# Review of a nanobody interface with an Imm33-like protein

The target was an Imm33-like domain-containing protein from Bacillota.

Target sequence: MIKFSDKIVTAKNVLQLDEVYLQRASDCEKGDSGWYIGSVEETEDELEAFYAYQLLKIRPSIIQVLALPYEYLVVFEKGKIKAILDDKDVDVWNGVIN

Starting nanobody, numbered sequentially along its chain: QLQLVESGGGLVQAGGSMRLSCAASGTDYSRLMGWHRQAPGKQRELVARILGSVTYYDDSVKGRFTISRDNTKNTVYLQMNSLKVEDTAVYYCAAKENRTYSSTENRLYWGQGTQVTVSS

Predicted starting complex, target first:
Amino acid sequence: MIKFSDKIVTAKNVLQLDEVYLQRASDCEKGDSGWYIGSVEETEDELEAFYAYQLLKIRPSIIQVLALPYEYLVVFEKGKIKAILDDKDVDVWNGVIN
Amino acid sequence: QLQLVESGGGLVQAGGSMRLSCAASGTDYSRLMGWHRQAPGKQRELVARILGSVTYYDDSVKGRFTISRDNTKNTVYLQMNSLKVEDTAVYYCAAKENRTYSSTENRLYWGQGTQVTVSS
């Protein structure tokens, strides 16, 4: 279970971009959410860390997805969810529901 | 370590088609894979990226290029159609490790590149 006091790691300067992805890794340390935020066009390998509550000011839309399970991946475009992939890379946002 | 090997490049006439392949080996499935290219005298630029099943294309190749992957072979492909002389470049496969907090593991890993030359 994620806490708003858990840390989220980002590529530097990614939070101002229109298209970003978030990916949650399972082998994170205590106090880390497992979430990483990157971009499709990133060329930098510098990292920043934020408490989840700090992102409310910068990018509040990501709060919608922070409770998703480990190994999930989310794509945002212009502040809206474009896709959510489960741990098998199945798109559960746009997929066919049986 | 993740290792990437490109193949499929060569010479092709404008208007033609070519398919590049990139086999990843040495470790885990990478969710983020893509193709970049570098023309002479220019900086390397993103061409296409596949992130799980979600694709992205640079505007210059949209509608002409298609990225796809075969997860059973850990291989990504770039199908290039309606090739133009401007597509001439060295094409590099790239992949990223899926780590959140490691300072050393958020860089793209690169293949050695494959030359694509489009003649008029």
């Amino acid at each position: 279970m994620i806490k708003f006091s858990d840390k989220i790691v980002t590529a530097k300067n990614v939070l101002q971009l229109d298209e970003v992805y978030l990916q949650r890794a399972s082998d994170c340390e205590k106090g880390d959410s497992g979430w990483y935020i990157g971009s499709v066009e990133e060329t930098e390998d510098e990292l920043e860390a934020f408490y989840a509550y700090q992102l409310l000011k910068i990018r509040p839309s990501i709060i919608q997805v922070l409770a998703l399970p480990y190994e999930y991946l989310v794509v945002f475009e212009k502040g809206k969810i474009k896709a959510i992939l489960d741990d098998k890379d199945v798109d559960v946002w746009n997929g066919v529901i049986n | 370590q993740l290792q990437l090997v490109e193949s499929g490049g060569g010479l092709v006439q404008a208007g033609g088609s070519m398919r590049l392949s990139c086999a990843a080996s040495g470790t885990d499935y990478s969710r983020l894979m893509g193709w970049h290219r570098q023309a002479p005298g220019k900086q390397r630029e993103l061409v296409a990226r596949i992130l799980g099943s979600v694709t992205y294309y640079d505007d210059s190749v949209k509608g002409r290029f298609t990225i796809s992957r075969d997860n059973t072979k850990n291989t990504v492909y770039l199908q290039m159609n309606s090739l133009k002389v401007e597509d001439t470049a060295v094409y590099y496969c790239a992949a990223k490790e899926n780590r959140t907090y490691s300072s050393t593991e958020n860089r793209l890993y690169w293949g050695q590149g494959t030359q694509v030359t489009v003649s008029s």

All structures here were predicted, and every effect on binding was computed from those models rather than measured.

## CDR3 and CDR2 around target Tyr36 and Val40

The first mutant carried Asn106Phe in the binder's CDR3, and predicted binding was essentially unchanged from its parent, the starting design. Asparagine already lay against the target's strand residues Tyr36 and Leu47, and the larger, nonpolar phenylalanine found the same partners. The change was not kept.

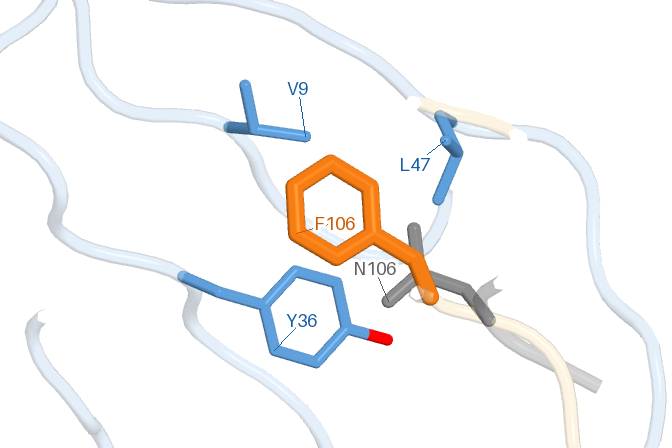
Asn106Phe, with the old side chain in gray, the new one in orange and target Val9, Tyr36 and Leu47 in blue. Dashes in these pictures mark polar contacts in a single prediction; the text follows the consensus of the predictions, so the two can differ.

Arg49Ile and Tyr56Asn in CDR2, with Arg107Asn in CDR3, made the nanobody far less likely to bind, by the model. In the parent, Arg49 and Tyr56 both rested on target Val40, and Arg49 hydrogen-bonded to its backbone, while Arg107 had no consistent partner. The mutant could not be placed reliably on the target, so a lost grip on the Val40 loop is only a plausible explanation. The parent stayed.

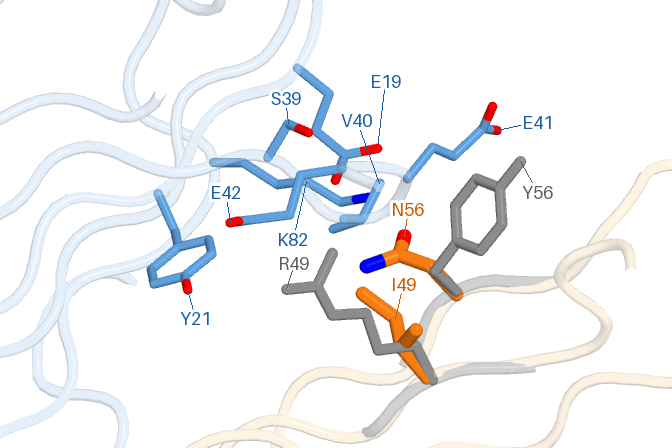
Arg49Ile and Tyr56Asn, overlaid on the parent's pose, near target Tyr21, Val40 and Glu41.

Arg99Lys in CDR3 left predicted affinity about where it was. The arginine had made no lasting contact, and lysine only grazed target Gln23, Ala25, Tyr36 and Leu47. One long, positive side chain seemed to offer this largely nonpolar patch as little as the other, and the change was dropped.

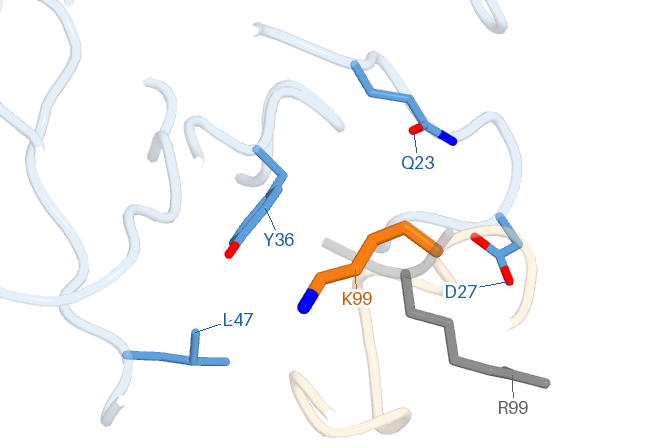
Arg99Lys beside target Gln23, Asp27, Tyr36 and Leu47.

With Arg99Tyr, the modelled interface improved greatly. Where arginine had found no steady hold, tyrosine settled against target Val9, Ala25, Tyr36 and Leu47, and its backbone hydrogen-bonded to target Gln23. A broad aromatic ring probably covered this patch well without burying a charge. Elsewhere, binder Leu51, Val54 and Tyr101 gained contacts with target Leu85, Lys82 and Glu29, respectively, while binder Leu32 left target Tyr21 and Tyr101 left target Val9. This mutant became the parent.

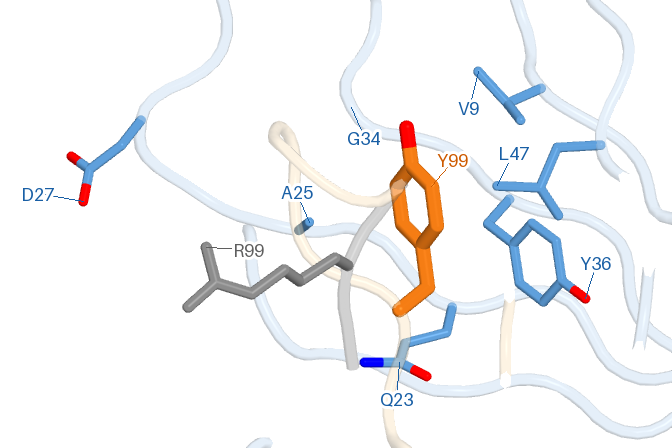
Arg99Tyr among target Val9, Gln23, Ala25, Tyr36 and Leu47.

## The target strands and the loop around Cys28

The combination of Leu32Met, Val54Tyr and Asn106Tyr weakened the modelled interaction. Binder residue 32 moved from target Val40 to Tyr21. Tyr54 kept valine's contacts with target Val75 and Lys82, adding Val40 and a hydrogen bond to Glu77. Tyr106 lay against target Tyr36 and Leu47 but lacked the hydrogen bond to Tyr36 that asparagine made in this parent. Binder Gly34 and His36 also lost their hold on target Glu42, which may have outweighed the additions. None of the changes was kept.

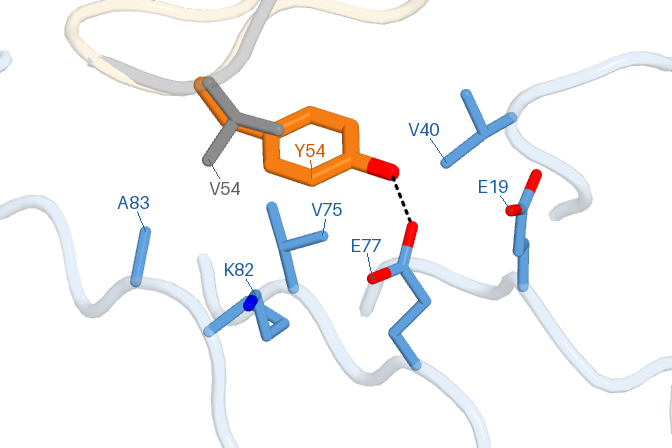
Val54Tyr with target Val40, Val75, Glu77 and Lys82.

Gly34Lys, Leu51Phe and Tyr101Lys together sharply reduced predicted binding. Lys34 bonded to the backbone of target Val40 in place of glycine's bond to Glu42, and binder Arg49 and His36 lost their hydrogen bonds to that loop. Phe51 reached target Val40 but gave up Leu85. Lys101 touched only target Cys28, where tyrosine had also engaged Glu29 and Asp32. Crowding near Val40 may have contributed, though no change was isolated, and the parent was retained.

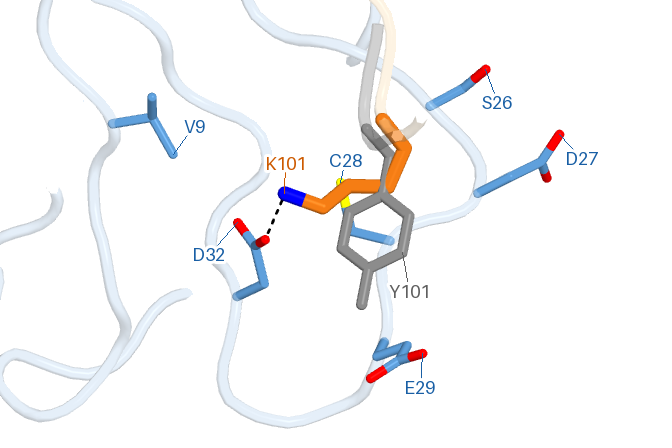
Tyr101Lys near target Cys28, Glu29 and Asp32.

Predicted affinity decreased when Arg31Lys was paired with Tyr101Arg. Lys31 preserved the salt bridge to target Asp89 and the contact with Leu73, but not arginine's hydrogen bonds to the backbone of Glu71 and Asp86. Arg101 lost tyrosine's contact with target Asp32, while forming a salt bridge with Glu29 and a bond to the Asp27 backbone. Arginine's flat guanidinium group can span more widely spaced acceptors than lysine's amine, so position 31 is a reasonable suspect. Both changes were discarded.

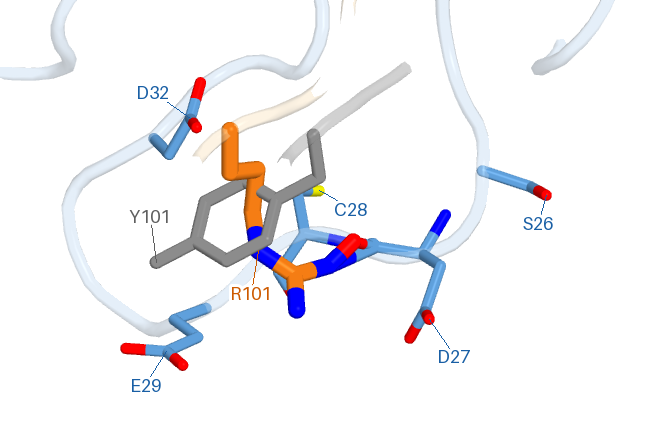
Tyr101Arg alongside target Asp27, Cys28 and Glu29.

Tyr101Pro and Glu105Lys, both in CDR3, strengthened the modelled interaction. Proline gave up tyrosine's contacts with target Glu29 and Asp32 and sat against Ala25 and Cys28. Lys105, like the glutamate before it, only brushed target Asp45 and Leu47, now with Glu44 as well. Proline may have stiffened the loop, and the charge reversal may have suited the acidic neighbors, but the credit cannot be divided. Both changes passed into the new parent.

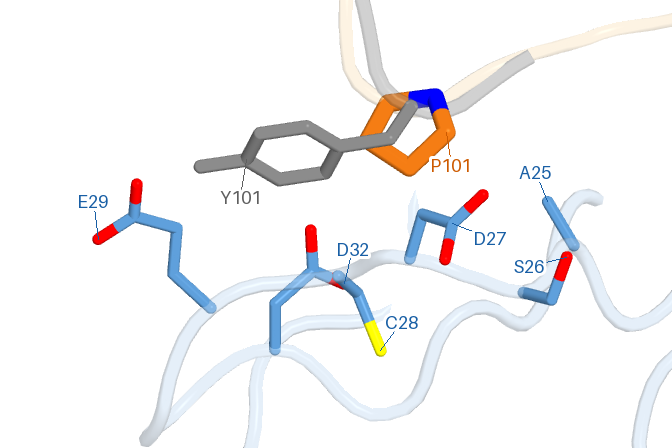
Tyr101Pro next to target Ala25, Cys28, Glu29 and Asp32.

## The nonpolar patches and their acidic borders

With Tyr29Ile, Arg49His and Tyr99Pro, the modelled interface deteriorated severely. Ile29 lost tyrosine's hydrogen bond to target Asp89, and His49 still touched target Val40 but no longer bonded to its backbone. Pro99 retained only target Tyr36, giving up Val9, Ala25, Leu47 and the backbone bond to Gln23. Given the effect of Arg99Tyr alone, removing that ring probably explained part of the decline. The parent stood.

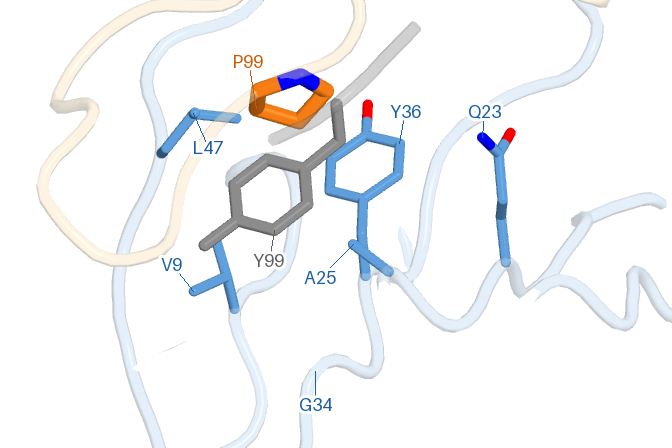
Tyr99Pro amid target Val9, Gln23, Ala25, Tyr36 and Leu47.

A mutant bearing Leu51Val, Lys96Trp and Asn106His was much less likely to bind, by the model, and was set aside. The shorter Val51 kept target Leu73 and picked up Leu85 but lost Tyr21 and Val75. Trp96 leaned on target Glu42, forfeiting lysine's salt bridge to Asp45 and hydrogen bond to the Ser39 backbone. His106 preserved asparagine's bonds to target Tyr36 and Asp45, so the contacts pointed more toward positions 51 and 96.

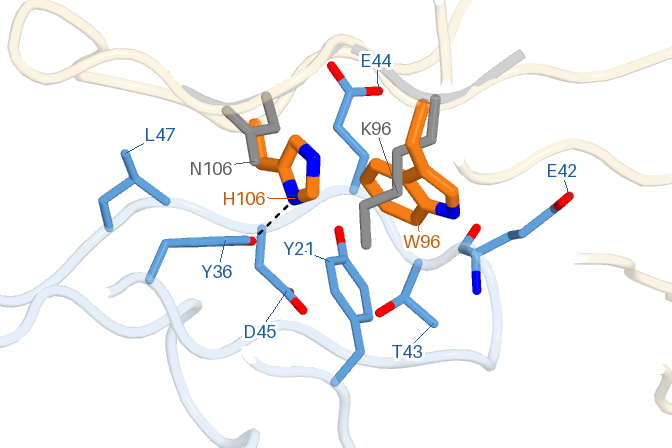
Asn106His and Lys96Trp with target Tyr36, Glu42 and Asp45.

Leu51Asp with Val54Ala in CDR2 brought a large decrease in predicted affinity. Leucine had rested on target Tyr21, Leu73 and Val75; aspartate kept only Val75 and put its negative charge near target Glu19. Ala54 lost valine's contacts with target Val75 and Lys82, and its backbone bonded to Asp91 instead. The nanobody shifted on the target, consistent with charge repulsion and lost nonpolar contact. Neither change was carried forward.

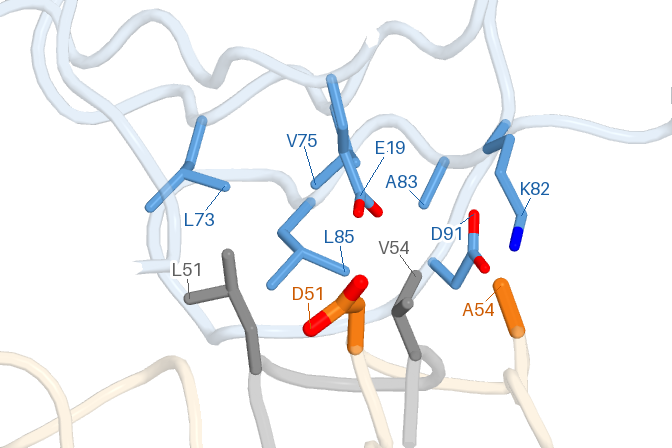
Leu51Asp and Val54Ala near target Glu19, Leu73, Val75, Lys82 and Asp91.

Arg31His, alone in CDR1, reduced predicted binding. Histidine touched target Gln23 and Leu73 but made neither the salt bridge to Asp89 nor the hydrogen bonds to the Glu71 and Asp86 backbone. Binder Ser53 and Val54 also lost contacts. Together with the earlier lysine mutant, this suggested that the site favored arginine's reach and hydrogen bonding as well as its charge. Arg31 stayed.

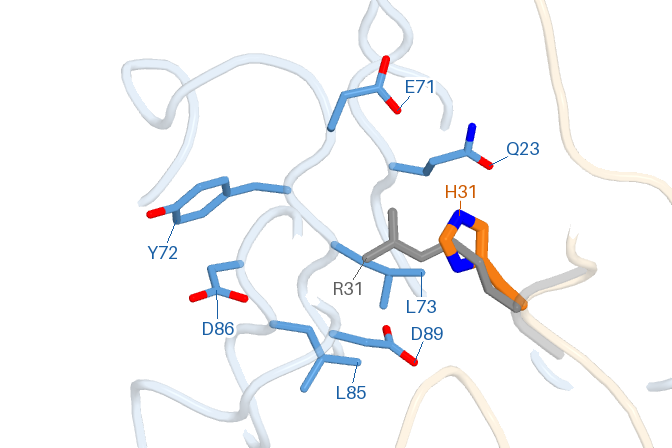
Arg31His facing target Glu71, Leu73, Asp86 and Asp89.

Lys96Arg made no appreciable difference to the modelled interaction. Arginine bonded to the backbone of target Thr43, replacing lysine's bond to the Ser39 backbone and its salt bridge with Asp45. That particular bridge therefore seemed dispensable, at least with a positive side chain still beside the acidic loop. The parent kept its lysine.

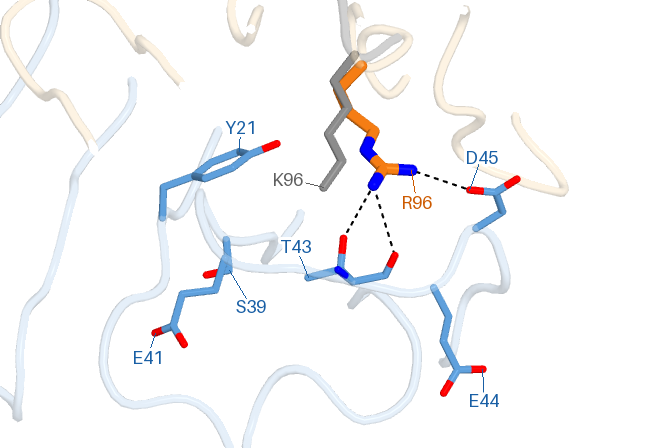
Lys96Arg beside target Ser39, Glu41, Thr43 and Asp45.

After Leu51Ile, predicted binding was likewise about the same. Isoleucine held leucine's contacts with target Leu73 and Val75 and exchanged Tyr21 for Val40, while binder Leu32 took up the Tyr21 contact. An aliphatic side chain of equal size apparently served this surface just as well. The change was not adopted.

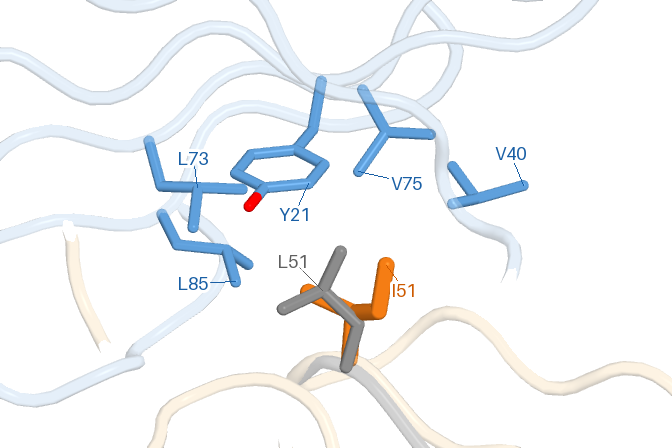
Leu51Ile against target Tyr21, Val40, Leu73 and Val75.

## The acidic loops and the surface around target Tyr36

Tyr29Arg, Asn98Asp and Asn106Ile jointly increased predicted affinity. Arg29 replaced a hydrogen bond to target Asp89 with a salt bridge and also bonded to the Asp87 backbone. Asp98 sat more closely against target Gln23 than asparagine had. Ile106 traded the hydrogen bond to target Tyr36 for nonpolar contact with Tyr36 and Leu47, keeping the backbone pairing with Asp45. Better charge matching at position 29 is a plausible reason, though it was not tested alone. This mutant became the parent.

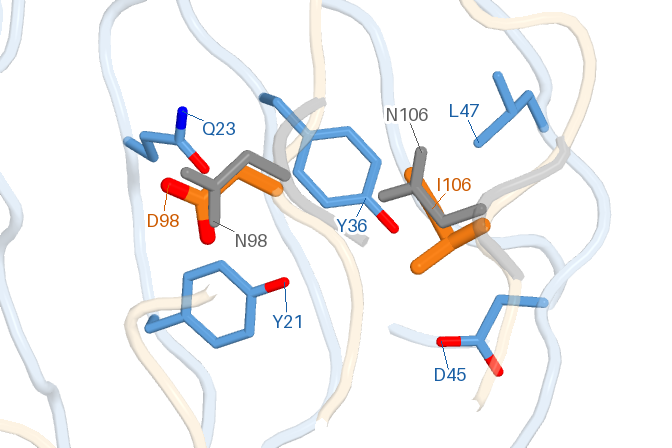
Asn106Ile and Asn98Asp with target Gln23, Tyr36, Asp45 and Leu47.

The modelled interface held steady under Ser53Ala, Arg107Leu and Leu108Gly. Binder residue 53 remained at the fringe, near target Leu85. Gly108 lost leucine's close fit along target Glu42, Thr43 and Glu44, and the backbone bond to Glu44. Perhaps in compensation, Leu107 lay closer to Glu44 than arginine had, and binder Ala94 and Lys96 met target Glu42. The parent was left as it was.

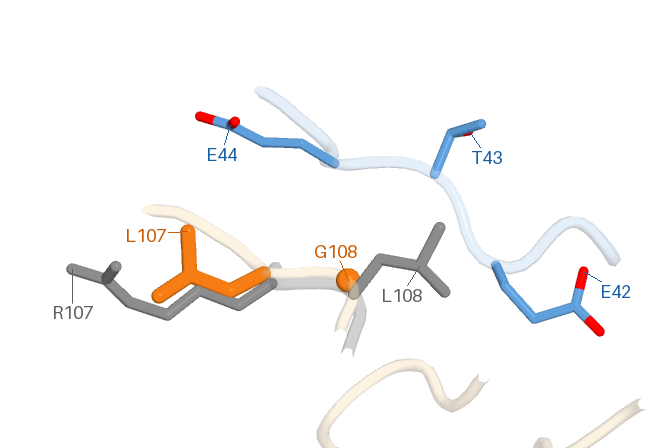
Leu108Gly and Arg107Leu along target Glu42, Thr43 and Glu44.

Leu51Ile, Ser53Arg and Ile106His made the modelled interaction far weaker and were rejected. Ile51 kept target Tyr21 and Leu73 and added Val75. Arg53, replacing a barely engaged serine, formed a salt bridge with target Asp91 and bonded to the Lys82 backbone. His106 gained a hydrogen bond to target Tyr36 but lost Leu47, and binder Arg31 lost its bond to target Asp86. These contacts do not readily explain so large a decline. Leu51Ile had been neutral in an earlier parent, which casts suspicion on the other changes or the combination.

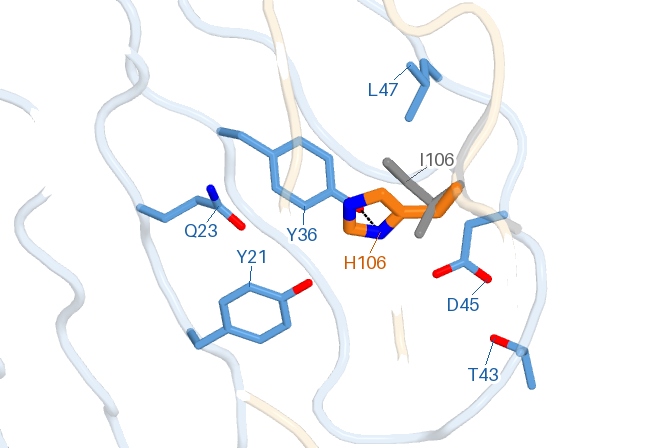
Ile106His near target Tyr36, Asp45 and Leu47.

Tyr99His left the nanobody about as likely to bind, by the model. Histidine kept tyrosine's contacts with target Val9, Tyr36 and Leu47, lost Ala25, and made a backbone hydrogen bond to Gln23 that this parent lacked. A smaller aromatic ring seemed sufficient for the patch, but Tyr99 was retained.

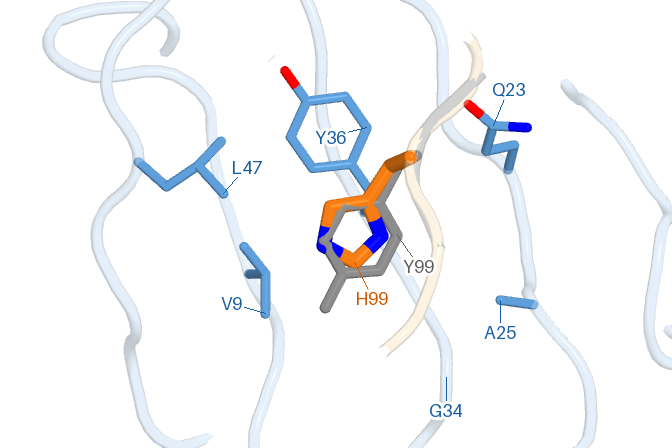
Tyr99His among target Val9, Gln23, Ala25, Tyr36 and Leu47.

## The interface as a whole

The best design carried Tyr29Arg, Asn98Asp, Arg99Tyr, Tyr101Pro, Glu105Lys and Asn106Ile. Its predicted binding was greatly improved over the start, and its interface was modelled with confidence.

Final nanobody: QLQLVESGGGLVQAGGSMRLSCAASGTDRSRLMGWHRQAPGKQRELVARILGSVTYYDDSVKGRFTISRDNTKNTVYLQMNSLKVEDTAVYYCAAKEDYTPSSTKIRLYWGQGTQVTVSS

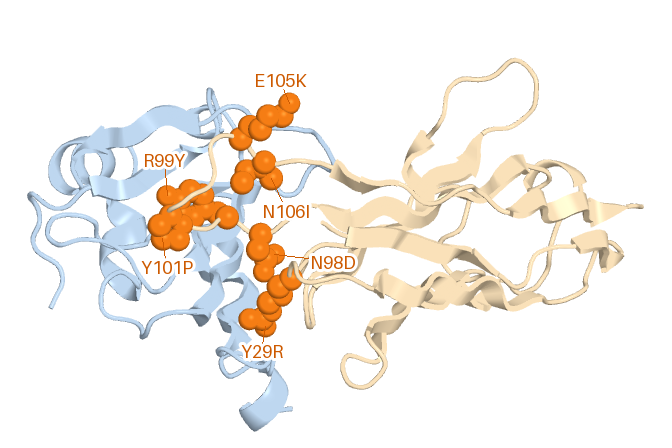
The final complex, with the target in pale blue, the binder in pale orange and side chains that differ from the start as orange spheres.

The predictions most clearly favored an aromatic ring at binder position 99, over target Val9, Tyr36 and Leu47. Tyrosine and histidine both served, whereas arginine and lysine scarcely engaged. At 51 they favored leucine or isoleucine on the strand surface around target Leu73. Asp98, Pro101 and Ile106 completed the neighboring CDR3 contacts, although each arrived with other changes, and a nonpolar residue at 106 brought no predicted gain when tested alone as phenylalanine.

Around these patches, the models favored positive side chains facing the target's acidic loops. Binder Arg31 had the firmest support, joining target Asp89 and the Glu71 and Asp86 backbone, with binder Arg29 also reaching Asp89. Lysine or arginine suited position 96, and binder Lys105 paired with target Glu44. Binder Arg49 held target Val40, while binder His36 and Leu108 lay farther along the same loop.

The predictions argued against replacing Arg31 and, on the weaker evidence of combined changes, against removing Arg49, placing an acid at 51 or proline at 99, or introducing lysine at 34, tryptophan at 96 or histidine at 106. Positive charge was no general remedy: mutants that gained salt bridges through Arg101 or Arg53 still lost predicted affinity. The models favored adding charge while the contacts of Arg31, Arg49 and the ring at 99 stayed intact.